Fitting a minibinder to a mixed hydrophobic and charged surface

The chemical problem at this site is that greasy leucine and phenylalanine side chains sit right beside an aspartate, a lysine and exposed loop backbone. A binder has to cover the former without stranding the polar groups. The target is a pyridoxamine 5'-phosphate oxidase N-terminal domain-containing protein from a Gammaproteobacteria bacterium.

Target sequence: MNQEQKLVLAKLIRQQRWAALATVDAEGQPLAAMVAYAFNEDSSAFYIHVSQLSQHTKHMLAQPRISLVIGEPDIGGGDPQTLPRVSIGGVVEVLQRDSEAYLRAKAKYLNRLPDSEQLFGFGDFILFQLIPESLRFVGGFAQAHSLSAKTLAECSKLSLGE

Starting binder, 82 residues: GKTMEEILEEFVKSLKKEDMKAVFKILEYLVPNGTLENLKRFREVLKEQAKEILKSGFSEEYKKFVLDSIGRLEFMEKGIIS

In silico complex, binder last:
């Protein structure tokens, strides 16, 4: 990837807060659901804060392999197949409510999603961390890339410029 | 199946028995099946039951769960399931 494409990826991940989450049940049946997320540029971690009332939370507790998809919203200006998007694969980890890692992730999450503060008080919510293992990035016109977590870490710290 | 009124009766009975699992299952049922009007009804009933539950000898864990459930229903009314 050239520098321009790296900036597109960094901008996409750091400026969005809404992702499609793919999980699977015990029989391997997939479920896709929209979730809010926060990204931590320092650790290249994604945080999702979800309720045990939801099927995707039950799936992740039983089997933690997931995918997140983040894309630019389609506002009707052209072919949506040209919009930048990234699929992020990996395994989620439950952050223990009293741990230092939980408190740091909560602070980062609420910095991006301040309206979610009350949800952290609910006992049915779980804070998951995703450390990316693989990425599939499409940066625009026929620009598809399979990326490592290392390349994401390099991109996540880029200055977005003015 | 069960009518929403029957489920509401079950909700009240479960609340009075300190049956957290039964209450949580009803909240789970309301996620795909609760209309705005039904969610408001369950929240108002829960608020009334909470007045007695908070004065009771029930566990502090259960009292917190009841208070959390009021807030949860309020968020569900806004469409926030997460």

All structures and binding changes here are computed, and none is confirmed by measurement. The binder presents its second and fourth helices and its C-terminal tail to two stretches of the target, S51 to K58 and Q118 to F125. Each step makes replacements in the template, meaning the best binder so far.

Step 1 combines E28Y, G71M, F75N and I81Q, which are predicted to weaken binding greatly. In the template, E28 forms a salt bridge with target K58, and F75 rests against target Q118, L119 and F122. The variant has no reliable docked position. Removing both a charge pair and a hydrophobic contact could explain that, but the effects cannot be separated.

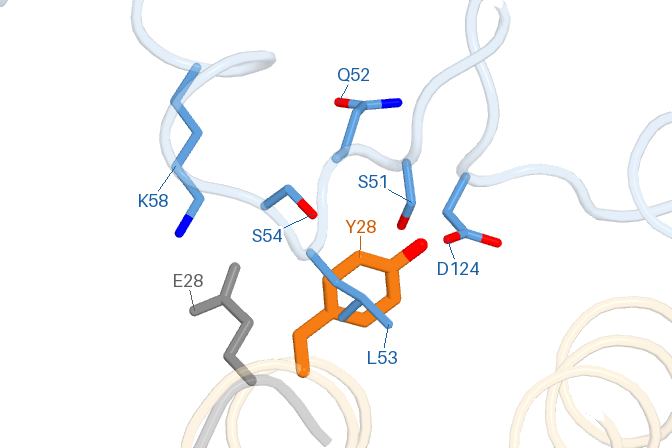
E28Y overlaid on the template's pose near target L53 and K58, with the old side chain gray, the new one orange and target residues blue. Throughout, dashed lines are the polar contacts of just the one model drawn; some don't hold up in repeat predictions, and the text doesn't count them.

Step 2 is F24E, and predicted binding deteriorates sharply. The original ring lies against target Q52, L53 and D124, while the variant cannot be placed with confidence. Glutamate probably covers the leucine poorly and is repelled by the aspartate.

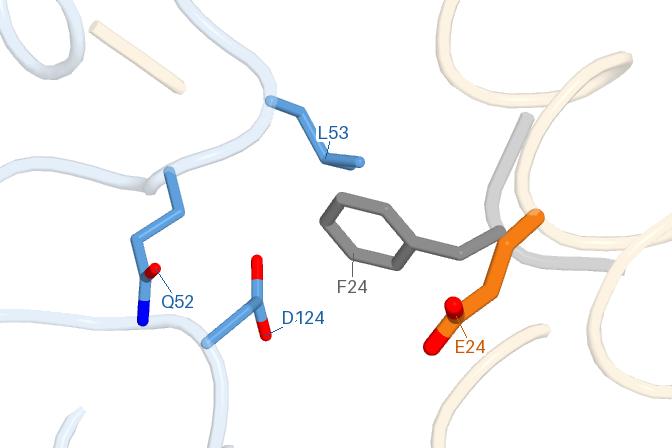
F24E beside target Q52, L53 and D124.

Step 3 brings L27Y, V31S, D68K and I81V, a large setback in predicted binding. In the template, V31 contacts target L53, and D68 lies against target F122 while hydrogen bonding to the G123 backbone. No dependable complex emerges. The charge reversal and the loss of nonpolar surface are both suspects.

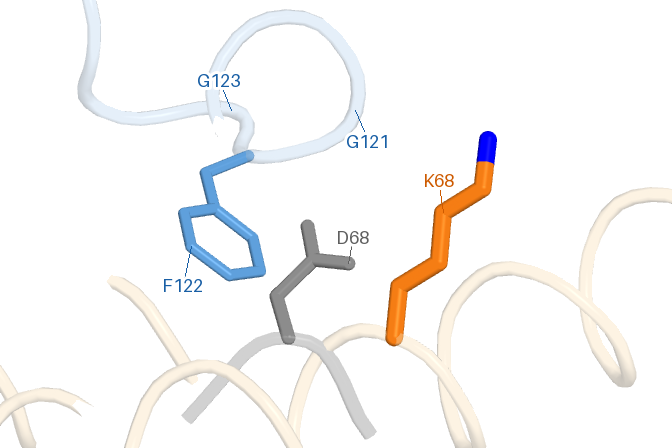
D68K beside target G121, F122 and G123.

Step 4 tests F75N alone, and modelling suggests much looser binding. The docking becomes uncertain, presumably because a small polar amide cannot supply the hydrophobic surface that phenylalanine offers target L119 and F122. This replacement could be enough to account for step 1.

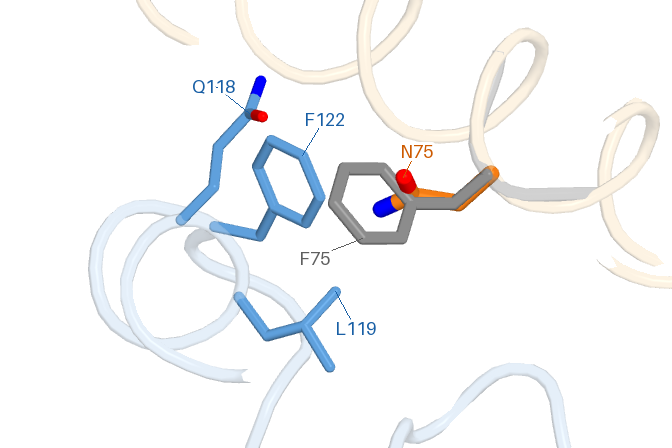
F75N overlaid on the template's pose beside target Q118, L119 and F122.

Step 5 is D68L, and the computed verdict is strongly unfavorable. Leucine might seem a natural partner for target F122, yet no convincing pose results. Aspartate's short, polar side chain may better suit the exposed target backbone around G123.

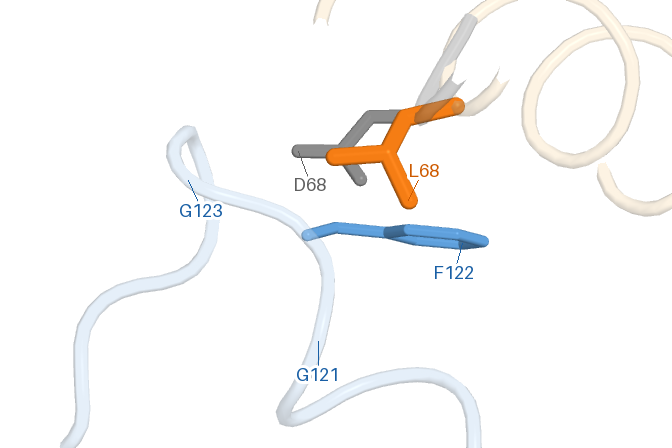
D68L beside target G121, F122 and G123.

Step 6 makes F24L, V31A, G71V and R72M, which are expected to weaken binding severely. The template's R72 lies across target L53, F122 and F125 and forms a salt bridge with D124. Methionine cannot make that bridge, and positions 24 and 31 offer less cover for target L53. The variant has no trustworthy pose to show which matters most.

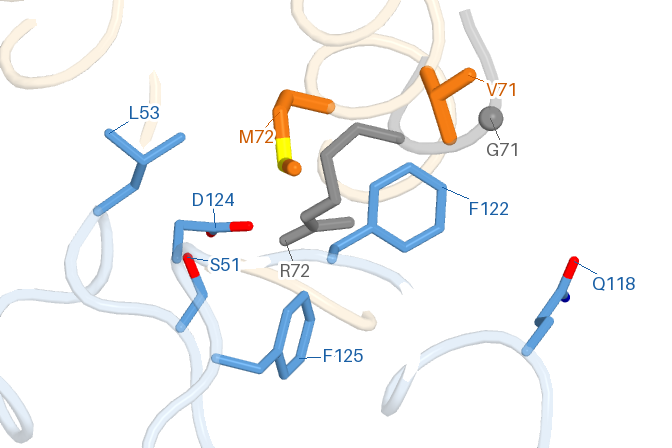
R72M and G71V near target L53, F122, D124 and F125.

Step 7 is E28L, after which predicted binding falls steeply. Glutamate both touches target L53 and pairs with K58, whereas leucine offers only nonpolar contact. The placement is unreliable, so I can only infer that this lysine-facing position prefers a charged side chain.

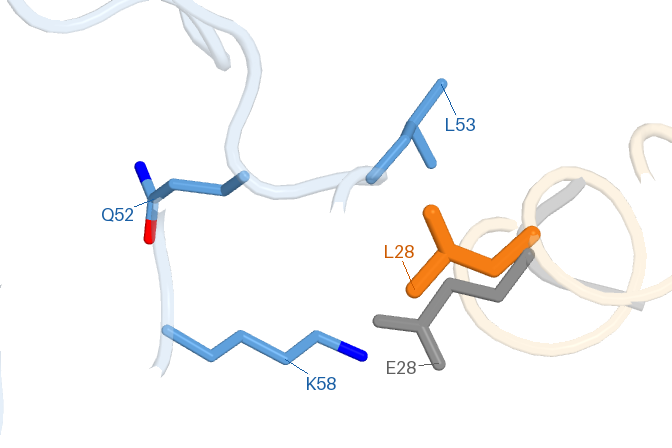
E28L overlaid on the template's pose near target Q52, L53 and K58.

Step 8 combines F24L, R72K, F75L and I81V, and predicted binding is worse than the template's. These conservative replacements together trim the side chains facing target L53, F122 and D124. With no firm model of the complex, none can be singled out.

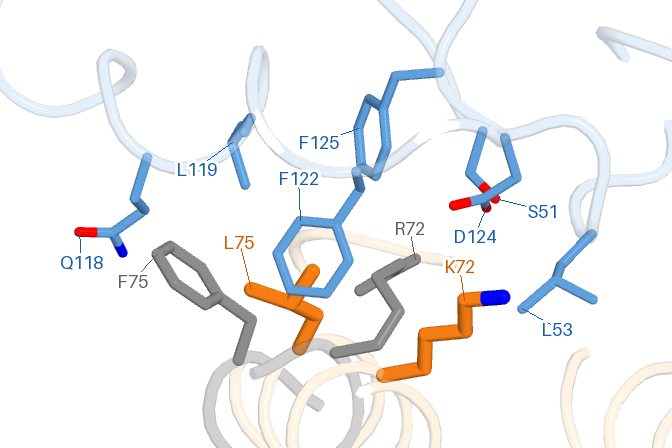
R72K and F75L near target L53, L119, F122, D124 and F125.

Step 9 takes F75L alone, and modelling suggests much tighter binding. Leucine keeps the contacts with target L119 and F122 and trades Q118 for F125, so its branched shape seems to fit this hydrophobic patch better than a flat ring. Elsewhere, binder L27 settles against target L53, R72 against D124, and I81 against S51. Binder R72 leaves target F125, and the hydrogen bonds from binder D68 to target G123 and from binder S82 to target S51 disappear, so neither appears essential. F75L joins the template.

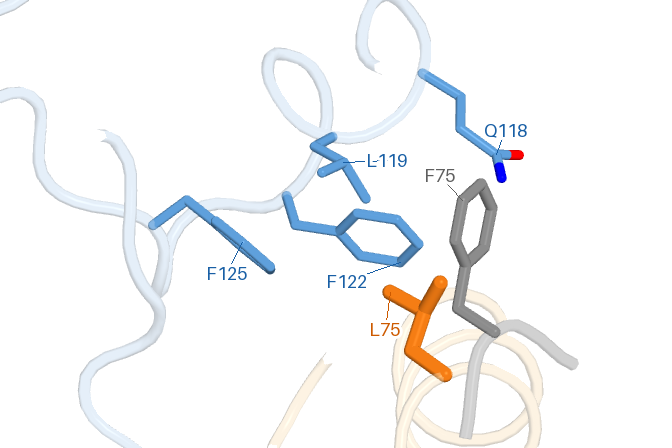
F75L among target Q118, L119, F122 and F125.

Step 10 is P32E, and the computed effect is neutral. Proline makes no lasting contact, and glutamate only grazes target Q55, probably too peripherally to matter. The template keeps its proline.

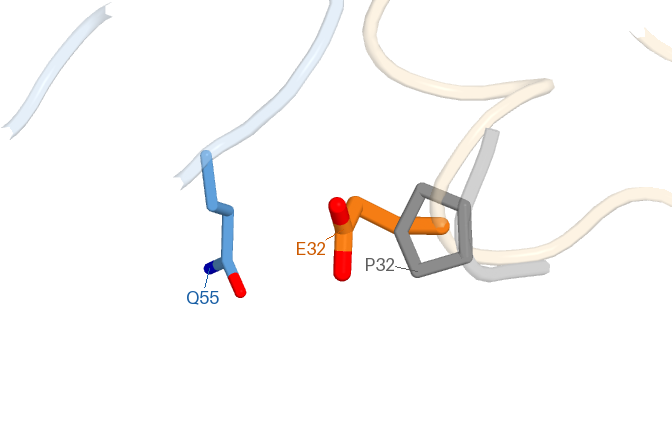
P32E near target Q55.

Step 11 makes K21E, L39I, L67K and R72K, which are predicted to weaken binding. The first three positions stay clear of the target. Lysine at 72 retains arginine's contacts with target L53 and F122 and the salt bridge with D124, so the contacts do not explain the decline.

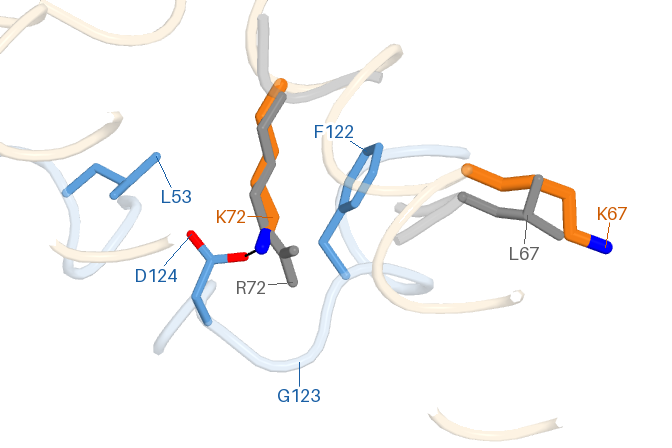
R72K and L67K shown with target L53, F122, G123 and D124.

Step 12 introduces F24Y, E28D, D68E and L75N, and predicted binding deteriorates badly. The template's acids at 28 and 68, which touch target L53 and F122 respectively, change length, and the variant finds no secure position. Asparagine at 75 is a likely contributor given step 4, though nothing is isolated here.

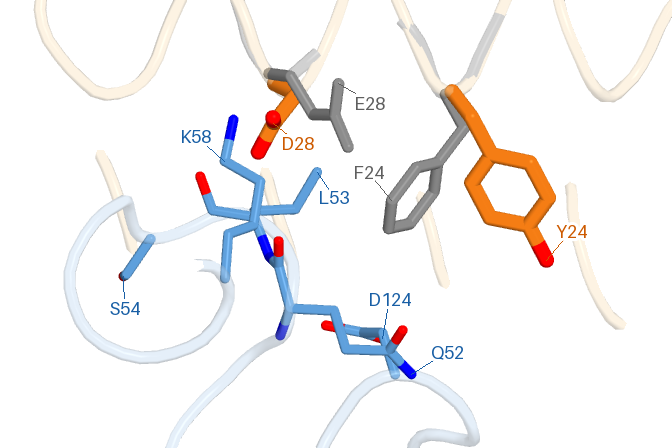
F24Y and E28D overlaid on the template's pose near target L53, K58 and D124.

Step 13 combines N33K, G71S, R72H and I81L, a major loss in predicted binding. Histidine keeps a hydrogen bond to target D124 but gives up the salt bridge. Leucine at 81 holds target F125 but loses S51 and L53. Serine at 71 presses on target F122, binder L75 loses target F125, and position 33 stays out of contact. Several of these changes may add up.

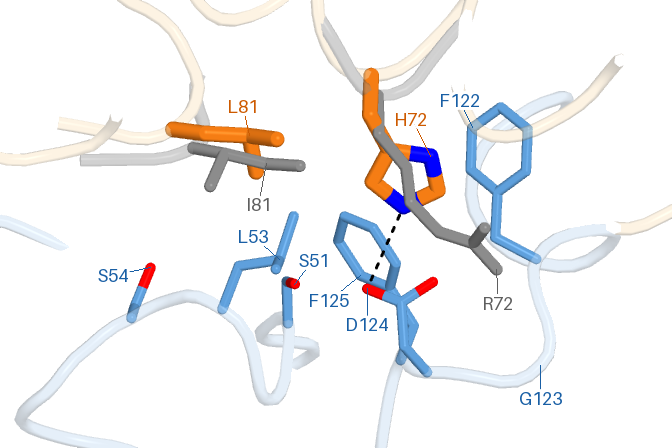
G71 aside, R72H and I81L are shown near target S51, L53, D124 and F125.

Step 14 makes F24V, R72K, M76I and I81E, and modelling suggests far looser binding. No pose is well supported. Valine offers target L53 less surface than the ring does, and glutamate puts a charge where isoleucine meets target S51, L53 and F125. Either could hurt, as could the other replacements.

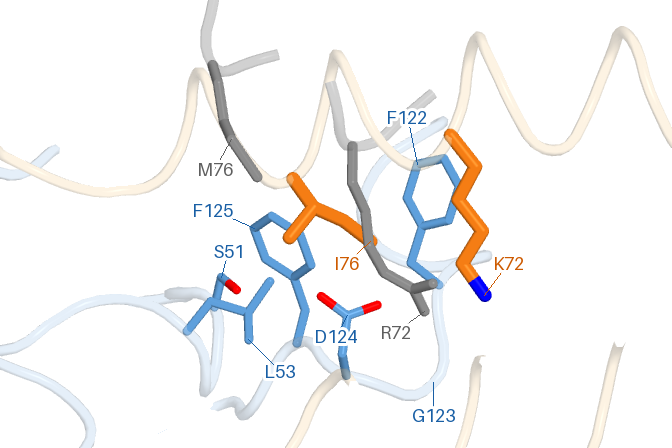
R72K and M76I near target L53, F122, D124 and F125.

Step 15 is G71N, and the computed verdict is heavily unfavorable. Glycine only brushes target F122, while asparagine lies against it. Meanwhile binder R72 loses target F122 and binder L75 loses target F125. The added side chain seems to crowd out better contacts, consistent with the serine in step 13.

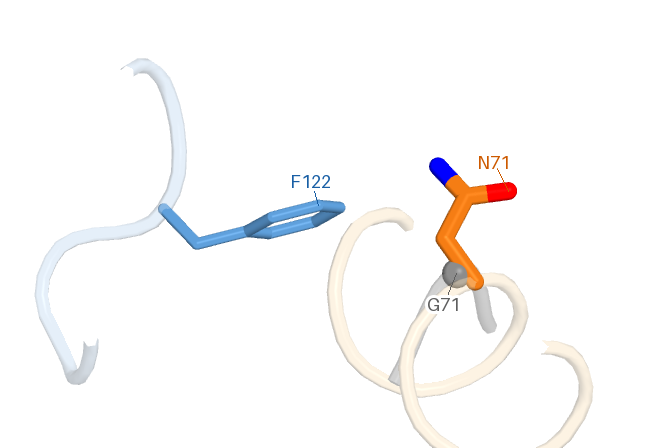
G71N beside target F122.

Step 16 brings F24Y, P32E, N38H and R41K, which are predicted to strengthen binding. Tyrosine keeps the ring against target L53 and D124, drops Q52, and adds hydrogen bonds to D124 and the L53 backbone. E32 skims target Q55, positions 38 and 41 make no steady contact, and binder V31 loses target L53. The new hydroxyl is the most plausible cause, but F24Y is never tested alone. All four replacements are carried forward.

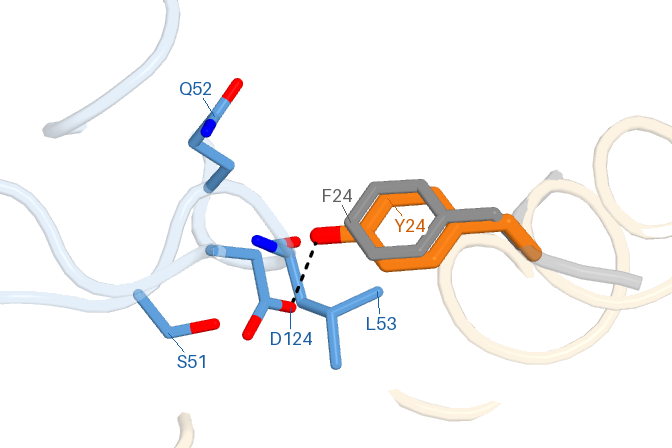
F24Y beside target S51, Q52, L53 and D124.

The best design overall therefore carries F24Y, P32E, N38H, R41K and F75L. Its interface is modelled with confidence, and its predicted binding is far better than the starting binder's.

Final binder: GKTMEEILEEFVKSLKKEDMKAVYKILEYLVENGTLEHLKKFREVLKEQAKEILKSGFSEEYKKFVLDSIGRLELMEKGIIS

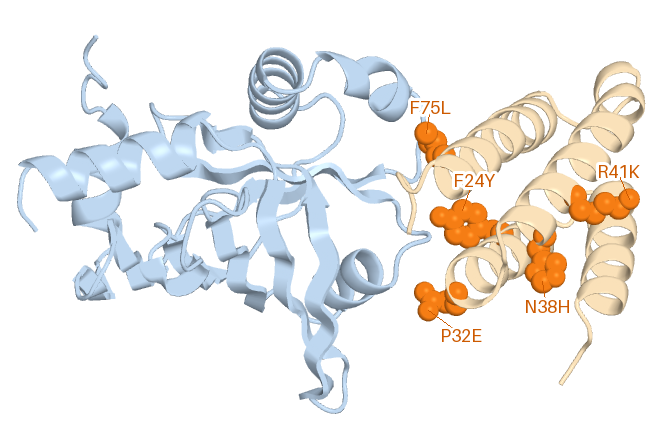
The final complex, with the target pale blue, the binder pale orange and side chains that differ from the start as orange spheres.

The predictions favor close nonpolar cover with carefully placed polar partners. Binder position 75 does best with leucine against target L119, F122 and F125, with binder I80 also touching L119. Binder L27 and I81 help cover target L53, and the backbone of binder S82 hydrogen bonds to target S54. Position 24 suits an aromatic ring, probably best tyrosine, whose hydroxyl can satisfy nearby polar groups. Arginine at 72 pairs with target D124, glutamate at 28 pairs with target K58, and aspartate at 68 rests against target F122.

The same predictions argue against an acid at 24, a polar amide at 75 and leucine in place of the acids at 28 or 68. They also favor keeping glycine at 71, which appears to leave its neighbors room to reach the target's phenylalanines.